# Antibody mutations against a Parcubacteria ribosomal subunit interface protein

The surface covered by this antibody Fv combined an exposed, largely polar stretch with a neighboring hydrophobic patch. It belonged to a ribosomal subunit interface protein from the Parcubacteria group, possibly a single domain of it.

Target sequence: MRINIKATNFELTAAIKSHVEEKFGALDKYFDNIQGVDVELGLITKGQQKGEIYFCEANVSVPKKLIRFRKEYEDMMKAINDVKKGIQNEIQKYKEMLRS

Starting Fv: VH: QVQLVQSGGEVKKPGASVKVSCKASGYTKTYRFRSWVRQAPGQGLEWMGWIEFELEIVNYEQKFQGRVTMTTDTSTGTAYMELRSLTSDDTAVYYCARGRGGKGNPYSLAVLSVWGQGTTVTVSS VL: DIQLTQSPDSLAVSLGERATINCKSSQSLLDSDSGENYLAWYQQKPGQPPKLLIYWASKRASGVPDRFSGSGSGTDFTLTISSLQAEDVAVYYCQQLDIIKPTFGGGTKVDIK

Computed backbone of the complex, before any changes:
């Protein structure tokens, strides 16, 4: 399963890259026909007042659908974790749709 | 009440490197960022970049990309800025600064409410 | 990049009189979602680090005297010292607050006339 990572307006660290690969690499446990995973991490200037200056957005390609999930947090690792969880939930909904 | 204490002034030759330290006094658990700003003699303020303590996420001003390294030591509450390949144009006072930081903080990391005393770096042949 | 232009470069004001410093941005600093303007003001006395005066264009930082006020919106901002004191002799800087690339104005020197 291919995982592409884009960091916008900051330098991607090895720790963050490894965390993304670990979290999103586990998605094949939930669906064996994932065609690709694109993860974007970045900064949000307008989030400053709330302290939510980081975003994580994942776009997961499956047959005939692109599953997208995005979160904004003050903690980059939490944003990654919650986006993976959100994608996981959306994959389950997609699988249920395939049975109908 | 929080103070930022920087390392002492340095005289360097062109081509050398300098590493400036910036240690926070007091509790810093909610303050996760340090910004570095320099001021050449008789000149204005120039932002260099910022670093987040725990993850060492850095955002460098493009001018310094490739020459600057910012690091942290979370056990001591100390931030470091290293500038390599010095020239006379790098002669300046180097400041570390921070915002109020943390969850629910009405300040941004860009609003610099606490400043270190400054570290004078002189680059001469 | 957001450019900040301060005017005047310097001014001399009699004790007790009003000092007015302008900062103009090349792009709007207004965040339409929050209604806040992403601008701060700093005071720097000789031999000292800068000191935060105003944030979000108009909010006075803790411990800053009432004679300091900030105003303006969008691209045009003003720092006002309503009654200049001797201790207010300094250089004043505006700063725009984009965390990706914050920038400072060129500074305005305030002296006693």
């Amino acid at each position: 399963m291919r995982i592409n990572i884009k960091a916008t307006n900051f330098e991607l660290t090895a720790a963050i890259k490894s965390h993304v690969e670990e979290k999103f690499g586990a998605l094949d446990k939930y669906f064996d026909n994932i065609q690709g995973v694109d993860v974007e991490l970045g900064l949000i200037t307008k989030g400053q007042q709330k302290g939510e200056i980081y975003f994580c957005e994942a776009n997961v390609s499956v047959p005939k659908k692109l599953i997208r999930f995005r979160k904004e947090y003050e903690d980059m690792m939490k944003a990654i974790n919650d986006v993976k969880k959100g994608i996981q939930n959306e994959i389950q909904k997609y699988k249920e749709m395939l049975r109908s | 009440q929080v103070q930022l204490v920087q390392s002492g002034g340095e005289v360097k030759k062109p081509g050398a490197s300098v590493k400036v330290s910036c240690k926070a006094s007091g509790y810093t658990k909610t303050y996760r960022f340090r910004s570095w700003v320099r001021q050449a003699p008789g000149q204005g303020l120039e932002w260099m970049g910022w670093i987040e303590f725990e993850l060492e996420i850095v955002n460098y001003e493009q001018k310094f990309q490739g020459r600057v390294t910012m690091t942290t030591d979370t056990s001591t509450g100390t931030a470091y800025m290293e500038l390599r390949s010095l020239t006379s144009d790098d002669t300046a006072v180097y400041y570390c600064a921070r915002g109020r930081g943390g969850k629910g903080n009405p300040y941004s990391l860009a609003v610099l409410s606490v400043w270190g005393q400054g570290t004078t770096v002189t680059v001469s042949s | 990049d957001i450019q900040l232009t301060q005017s005047p470069d310097s001014l001399a004001v009699s004790l007790g009189e009003r000092a007015t410093i302008n900062c103009k941005s090349s792009q709007s600093l207004l965040d339409s979602d929050s209604g806040e303007n992403y601008l701060a003001w700093y005071q720097q006395k000789p031999g000292q680090p800068p000191k935060l005066l105003i944030y979000w264009a108009s909010k006075r930082a803790s411990g800053v005297p009432d004679r300091f006020s900030g105003s303006g919106s969008g691209t045009d901002f003003t720092l006002t010292i309503s009654s200049l004191q001797a201790e207010d002799v300094a250089v004043y800087y505006c700063q725009q607050l984009d965390i990706i690339k914050p920038t400072f104005g060129g500074g305005t020197k305030v002296d006693i006339k």

Residues are numbered sequentially along each chain, without an antibody numbering scheme. Binder residues carry the prefix VH or VL. All structures and binding changes were computed from modelled interfaces, and none was measured.

Initially, VL lay along the target's Leu43 to Gln49 stretch, while CDR-H2 covered target Phe10, Ile16, Tyr54, Met76 and Met77. Each variant was built on, and compared with, the best design at that point, called the parent sequence.

## VH L109I

VH L109I was predicted to bind much more weakly. In CDR-H3, leucine had only grazed target Gln48 and Ile53, and isoleucine grazed Ile53 alone. Farther away, VH Val58 and Asn59 lost hydrogen bonds to the backbone of target Glu11 and Asn9. Branching nearer the backbone may have shifted the fit, but the local contacts did not explain so large a drop.

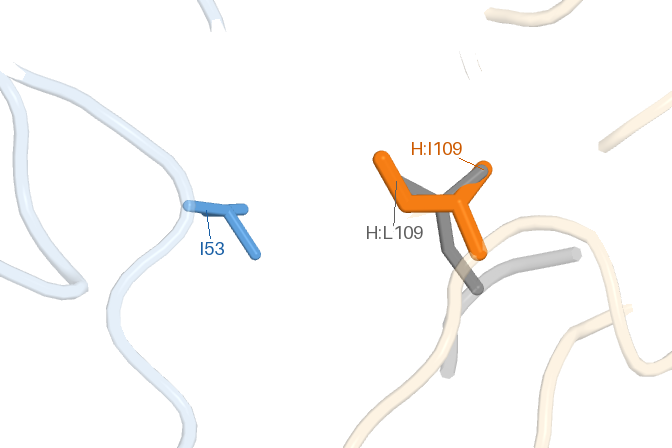
VH L109I beside target Ile53, with the old side chain gray, the new one orange and target residues blue. Here and below, any dashes link polar atoms that lie close in one sampled model; the discussion ignores those that don't recur across predictions.

## VH L55Y with VL D31N/Y38F

The combination of VH L55Y and VL D31N/Y38F ranked higher and became the parent sequence. In CDR-H2, Tyr55 rested against target Met77 as leucine had. In CDR-L1, Asn31 traded aspartate's salt bridge to target Lys46 for a hydrogen bond to that residue's backbone. VL Phe38 stayed against target Thr45 and touched Gln48 in place of Lys46. This variant alone could not divide the credit among the mutations.

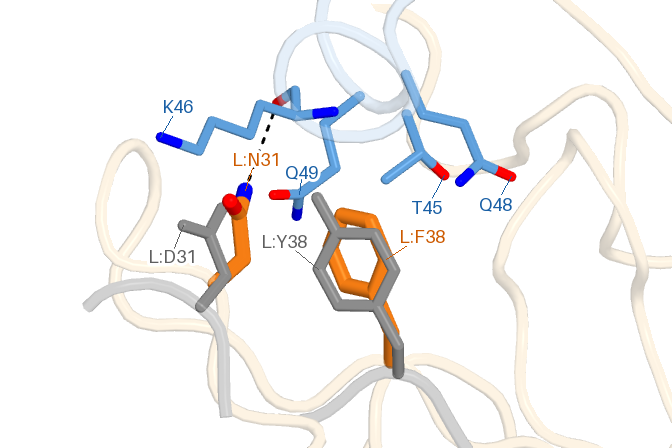
VL D31N/Y38F with target Thr45, Lys46, Gln48 and Gln49.

## VH Y107G

Predicted binding tightened with VH Y107G, which was carried forward. The tyrosine had made no lasting contact, whereas the glycine backbone hydrogen-bonded to target Gln48. Nearby in CDR-H3, Asn105 bonded to the backbone of target Gly51, and Pro106 settled against Gly51 and Ile53. VH Ser108 let go of Gln48, and VH Phe33 of Ile53. Glycine permits backbone angles that other residues resist, which probably let the loop lie closer to the target.

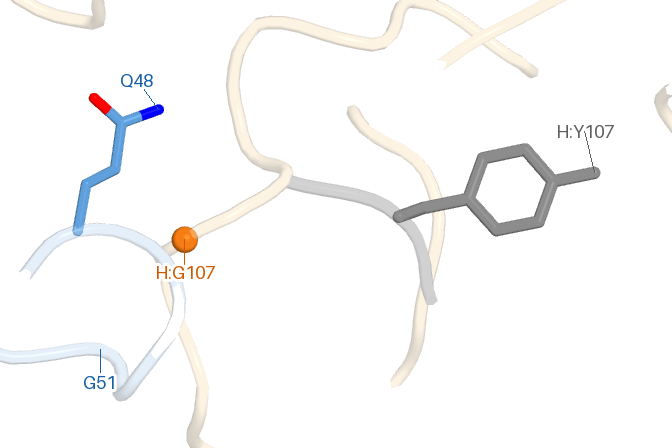
VH Y107G near target Gln48 and Gly51, with the old binder superimposed on the new pose.

## VL L97N/I100W

VL L97N/I100W ranked far lower. In the parent's CDR-L3, the Leu97 backbone bonded to target Gln48, and Ile100 lay against target Asn9, Leu43 and Thr45. The variant could not be placed reliably on the target. Tryptophan may have been too bulky, or asparagine may have unsettled the loop, but their effects could not be separated.

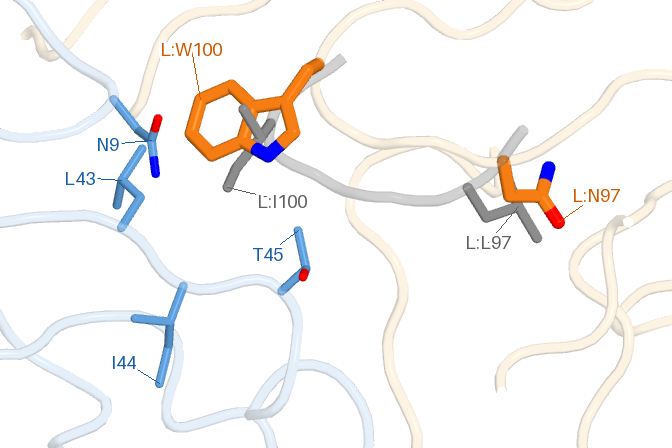
VL L97N/I100W with target Asn9, Leu43, Ile44 and Thr45.

## VL I99H

A large loss of predicted affinity followed VL I99H. Isoleucine in CDR-L3 had nestled against target Leu43, Gln48 and Ile53, with its backbone bonded to Gln48. Histidine added hydrogen bonds to Gln48 and the target Ile44 backbone but left Leu43, while CDR-H3 lost some of its hold on Gly51 and Ile53. The new polar bonds apparently could not replace a good hydrophobic fit.

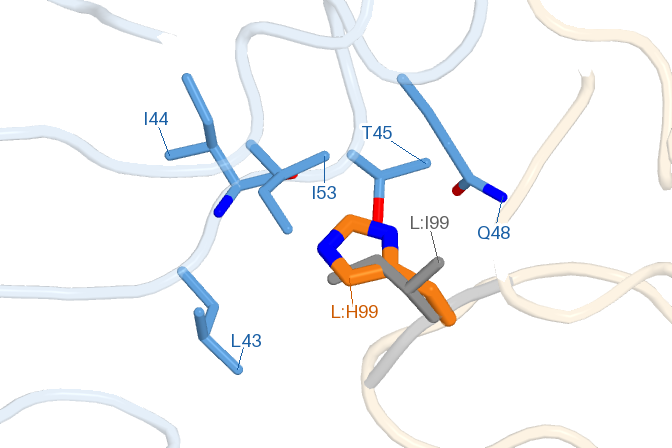
VL I99H among target Leu43, Ile44, Thr45, Gln48 and Ile53.

## VL N31D

Restoring aspartate with VL N31D weakened predicted binding. In the current parent, Asn31 bonded to the backbone of target Thr45. Aspartate merely brushed Lys46, and the original salt bridge did not return. An amide can donate a hydrogen bond to a backbone carbonyl and a carboxylate cannot, which may explain why asparagine was favored even beside a lysine.

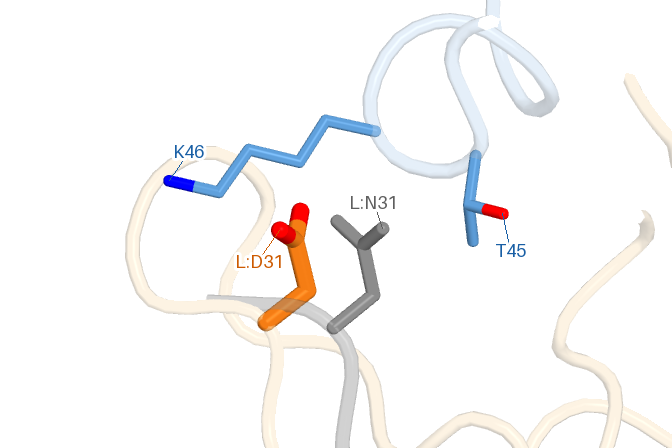
VL N31D beside target Thr45 and Lys46.

## VL D98S/I99P

With VL D98S/I99P, the design ranked far lower. Asp98 had only skimmed target Thr45 and Gln48, but Ile99 supplied hydrophobic packing and a backbone bond to Gln48. No dependable binding arrangement emerged for the variant. Proline lacks a backbone NH and restricts loop shape, making it a plausible cause, although serine may have contributed.

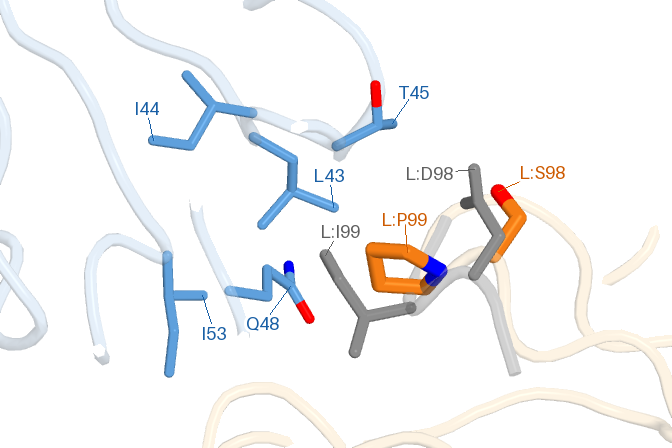
VL D98S/I99P with target Leu43, Ile44, Thr45, Gln48 and Ile53.

## VH L109K

VH L109K ranked lower than the parent sequence. Leucine had lightly touched target Ile53, and lysine approached Gly51, Ile53 and Glu74 without forming a salt bridge. VH Arg32 and Asn105 lost their bonds to the target backbone, and VH Glu54 moved near the like-charged target Asp75. Since isoleucine had also fared poorly, leucine may have supported the shape of CDR-H3 from the edge of the interface.

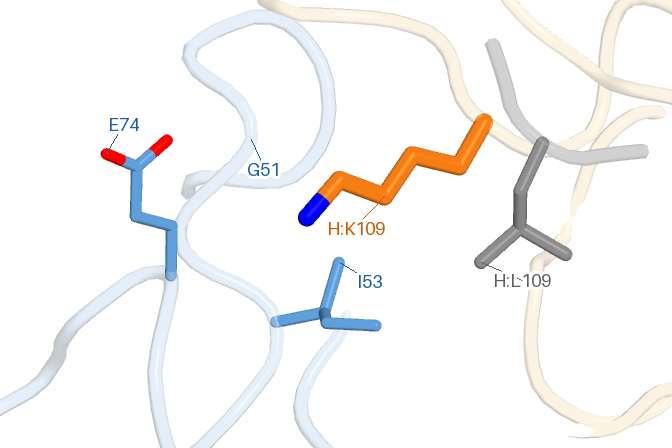
VH L109K near target Gly51, Ile53 and Glu74.

## VL D98Y

The model predicted much weaker binding for VL D98Y. Where aspartate had made only glancing contact, the tyrosine backbone bonded to target Thr45. However, VH Arg32 and Asn105 lost their bonds to target Glu74 and Gly51, and VH Asn59 slipped off Leu43 while bonding to Asn9. The large ring may have displaced VH, so that a local gain cost contacts elsewhere.

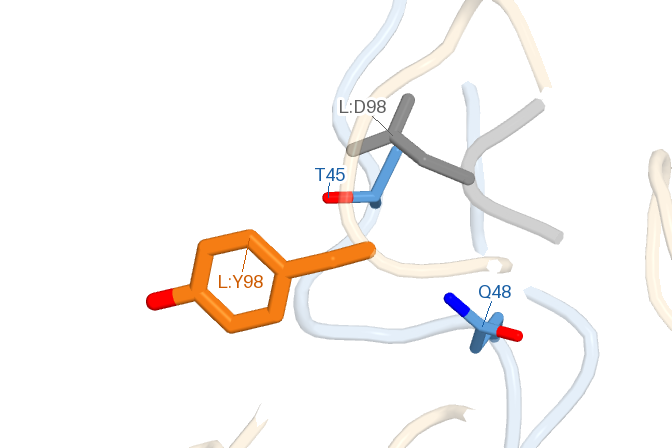
VL D98Y beside target Thr45 and Gln48.

## VH G107N

VH G107N was predicted to bind more weakly. Asparagine bonded to the backbone of target Gln49, replacing glycine's bond to Gln48. VH Asn105 and Pro106 lost the contacts with target Gly51 and Ile53 that had arrived with glycine. Glycine had now outranked both tyrosine and asparagine, suggesting that this turn fitted best without a side chain.

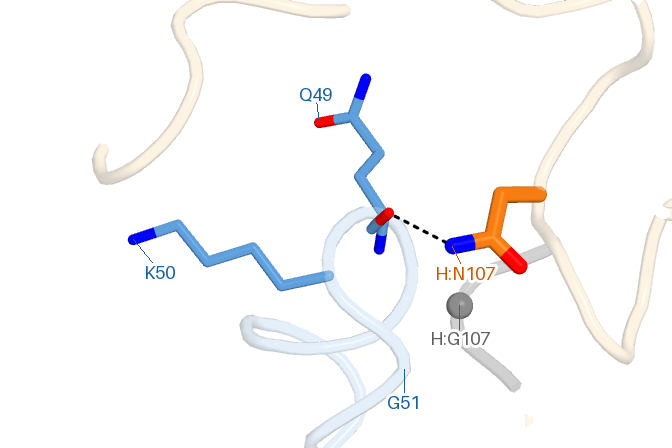
VH G107N near target Gln49, Lys50 and Gly51, with the old binder overlaid on the new pose.

## VH R32G with VL F38Y

Pairing VH R32G with VL F38Y sent the ranking far lower. In CDR-H1, glycine gave up arginine's hydrogen bond to the target Glu74 backbone. VL Tyr38 kept phenylalanine's contact with target Gln48 but not with Gln49, and CDR-H3 loosened as well. Either the missing arginine or the added hydroxyl could have been responsible.

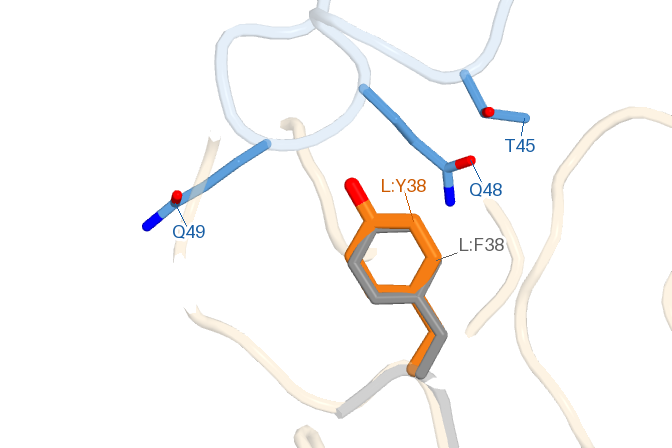
VL F38Y with target Thr45, Gln48 and Gln49.

## VL F38N

Predicted affinity fell sharply with VL F38N. Phenylalanine had pressed against target Gln48 and Gln49, which the smaller asparagine hardly reached. VH also lost bonds to target Glu11 and Gly51. Glutamines offer methylene groups and flat amides for a ring to rest on, so this polar surface seemed to reward broad packing over another polar side chain.

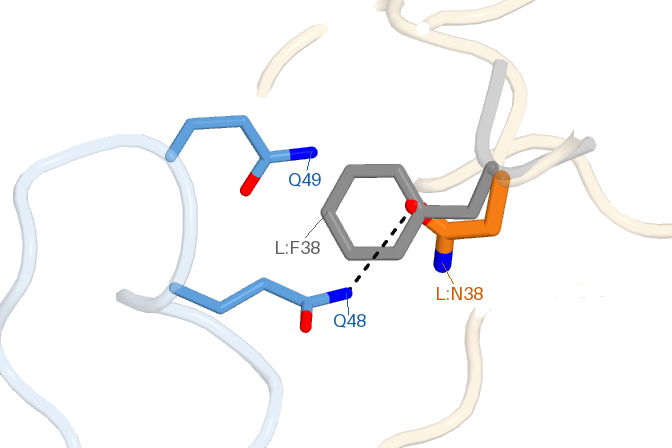
VL F38N beside target Gln48 and Gln49.

## VH N105D with VL L97W/I99V

The variant carrying VH N105D and VL L97W/I99V ranked far lower. VH Asp105 lost asparagine's bond to the target Gly51 backbone, as expected if a donor was needed. VL Trp97 kept the backbone bond to target Gln48 and added packing there. VL Val99 touched target Leu43, Thr45 and Gln48 but lost Ile53 and its backbone bond to Gln48. No single mutation could be blamed.

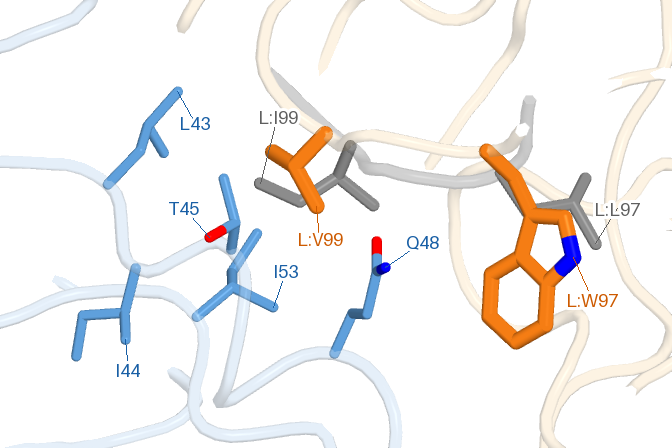
VL L97W/I99V with target Leu43, Ile44, Thr45, Gln48 and Ile53.

## VH F33Y/V58I

VH F33Y/V58I was predicted to bind more tightly and became the parent sequence. In CDR-H1, phenylalanine had only brushed target Ile53 and Tyr54, whereas tyrosine hydrogen-bonded to Tyr54. In CDR-H2, Ile58 preserved valine's backbone pairing with target Glu11. VH Tyr60 gained packing on Glu11 and VL Ser34 bonded to target Gln49, though VH Arg32 released Glu74. The new hydroxyl was a plausible contributor, but neither mutation was tried alone.

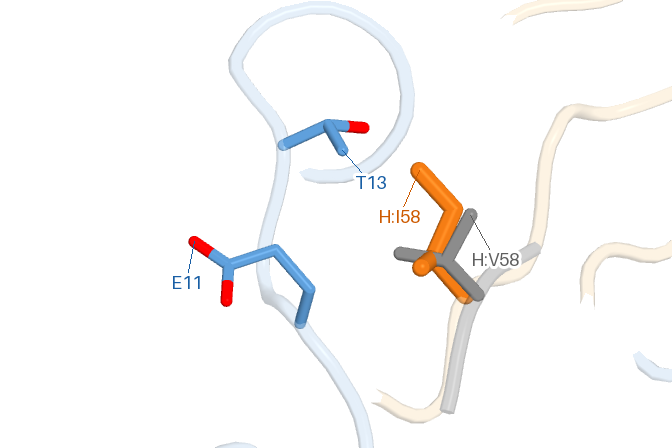
VH V58I near target Glu11 and Thr13.

## VH N59L

VH N59L left predicted binding essentially unchanged and was not kept. Asparagine in CDR-H2 had bonded to the target Asn9 backbone and rested on Leu43. Leucine touched Asn9, Phe10 and Leu43 only lightly, while VH Ile58 gained packing on target Glu11. The lost bond was apparently dispensable, or was offset by that packing.

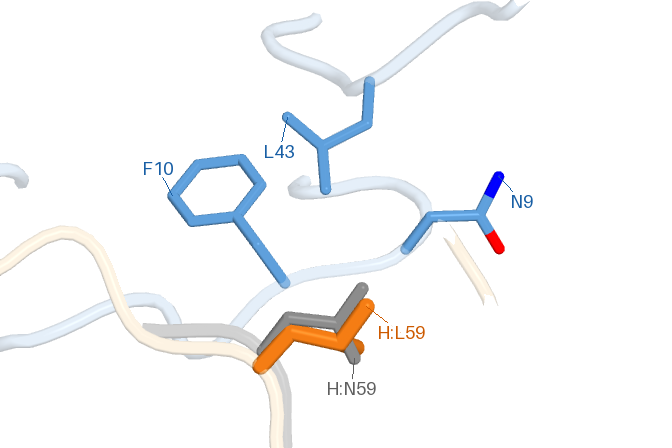
VH N59L with target Asn9, Phe10 and Leu43.

## VH I57R/G104A/P106S

VH I57R/G104A/P106S ranked far lower. In the parent, Ile57 of CDR-H2 sat against target Phe10, Tyr54 and Met76. In CDR-H3, Gly104 skimmed target Glu74 and Pro106 covered Gly51, Ile53 and Glu74. The variant's placement was too uncertain to assign contacts. Burying a charge in the hydrophobic patch would be costly, but the CDR-H3 mutations could also have disrupted binding.

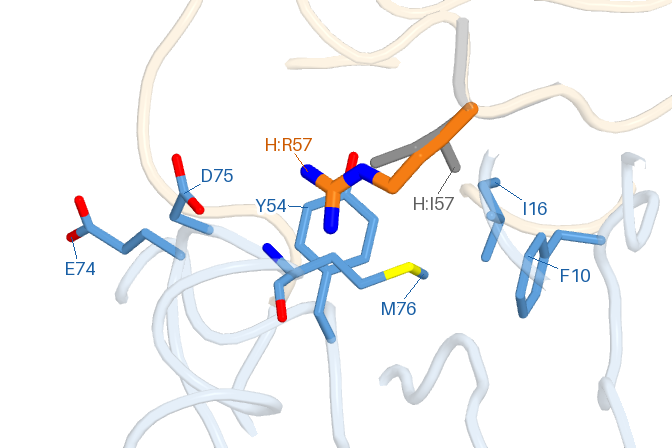
VH I57R with target Phe10, Ile16, Tyr54, Glu74, Asp75 and Met76, the variant superimposed on the earlier design's pose.

## The final design and what the target favors

The best design carried VH F33Y/L55Y/V58I/Y107G and VL D31N/Y38F. It ranked far higher than the starting Fv, with a confidently predicted interface.

Final Fv: VH: QVQLVQSGGEVKKPGASVKVSCKASGYTKTYRYRSWVRQAPGQGLEWMGWIEFEYEIINYEQKFQGRVTMTTDTSTGTAYMELRSLTSDDTAVYYCARGRGGKGNPGSLAVLSVWGQGTTVTVSS VL: DIQLTQSPDSLAVSLGERATINCKSSQSLLNSDSGENFLAWYQQKPGQPPKLLIYWASKRASGVPDRFSGSGSGTDFTLTISSLQAEDVAVYYCQQLDIIKPTFGGGTKVDIK

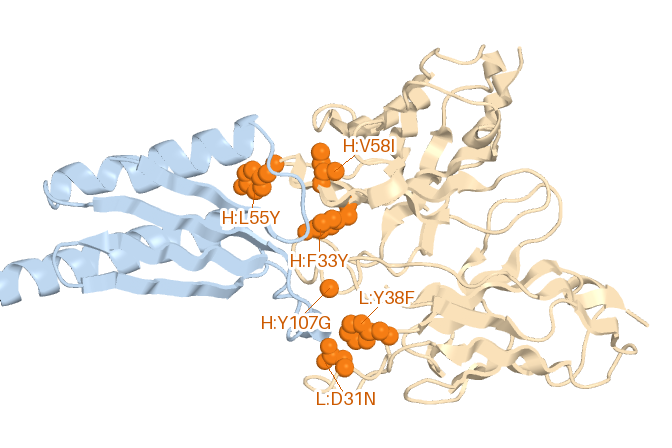
The final complex, with the target pale blue, the binder pale orange and side chains that differ from the start as orange spheres.

Along the target's Leu43 to Ile53 stretch, the predictions favored close packing combined with backbone hydrogen bonds. VL suited it with isoleucines at 99 and 100, phenylalanine at 38 and a neutral amide at 31. CDR-H3 did best with glycine at 107, which accompanied the contacts of VH Asn105 and Pro106 around target Gly51.

On the neighboring patch, the favored design set hydrophobic VH Ile57 against target Phe10, Tyr54 and Met76, and VH Tyr55 against Met77. VH Tyr33 offered a hydroxyl to target Tyr54, VH Arg32 formed a salt bridge with Asp75, and the VH Ile58 backbone paired with Glu11. These preferences were less certain, because none of these positions was varied alone.

The predictions argued against histidine at VL 99, a small polar residue at VL 38, aspartate at VL 31 and tyrosine at VL 98. They also disfavored tyrosine or asparagine at VH 107, and isoleucine or lysine at VH 109. A new hydrogen bond tended not to help when CDR-H3 lost its hold on target Gly51.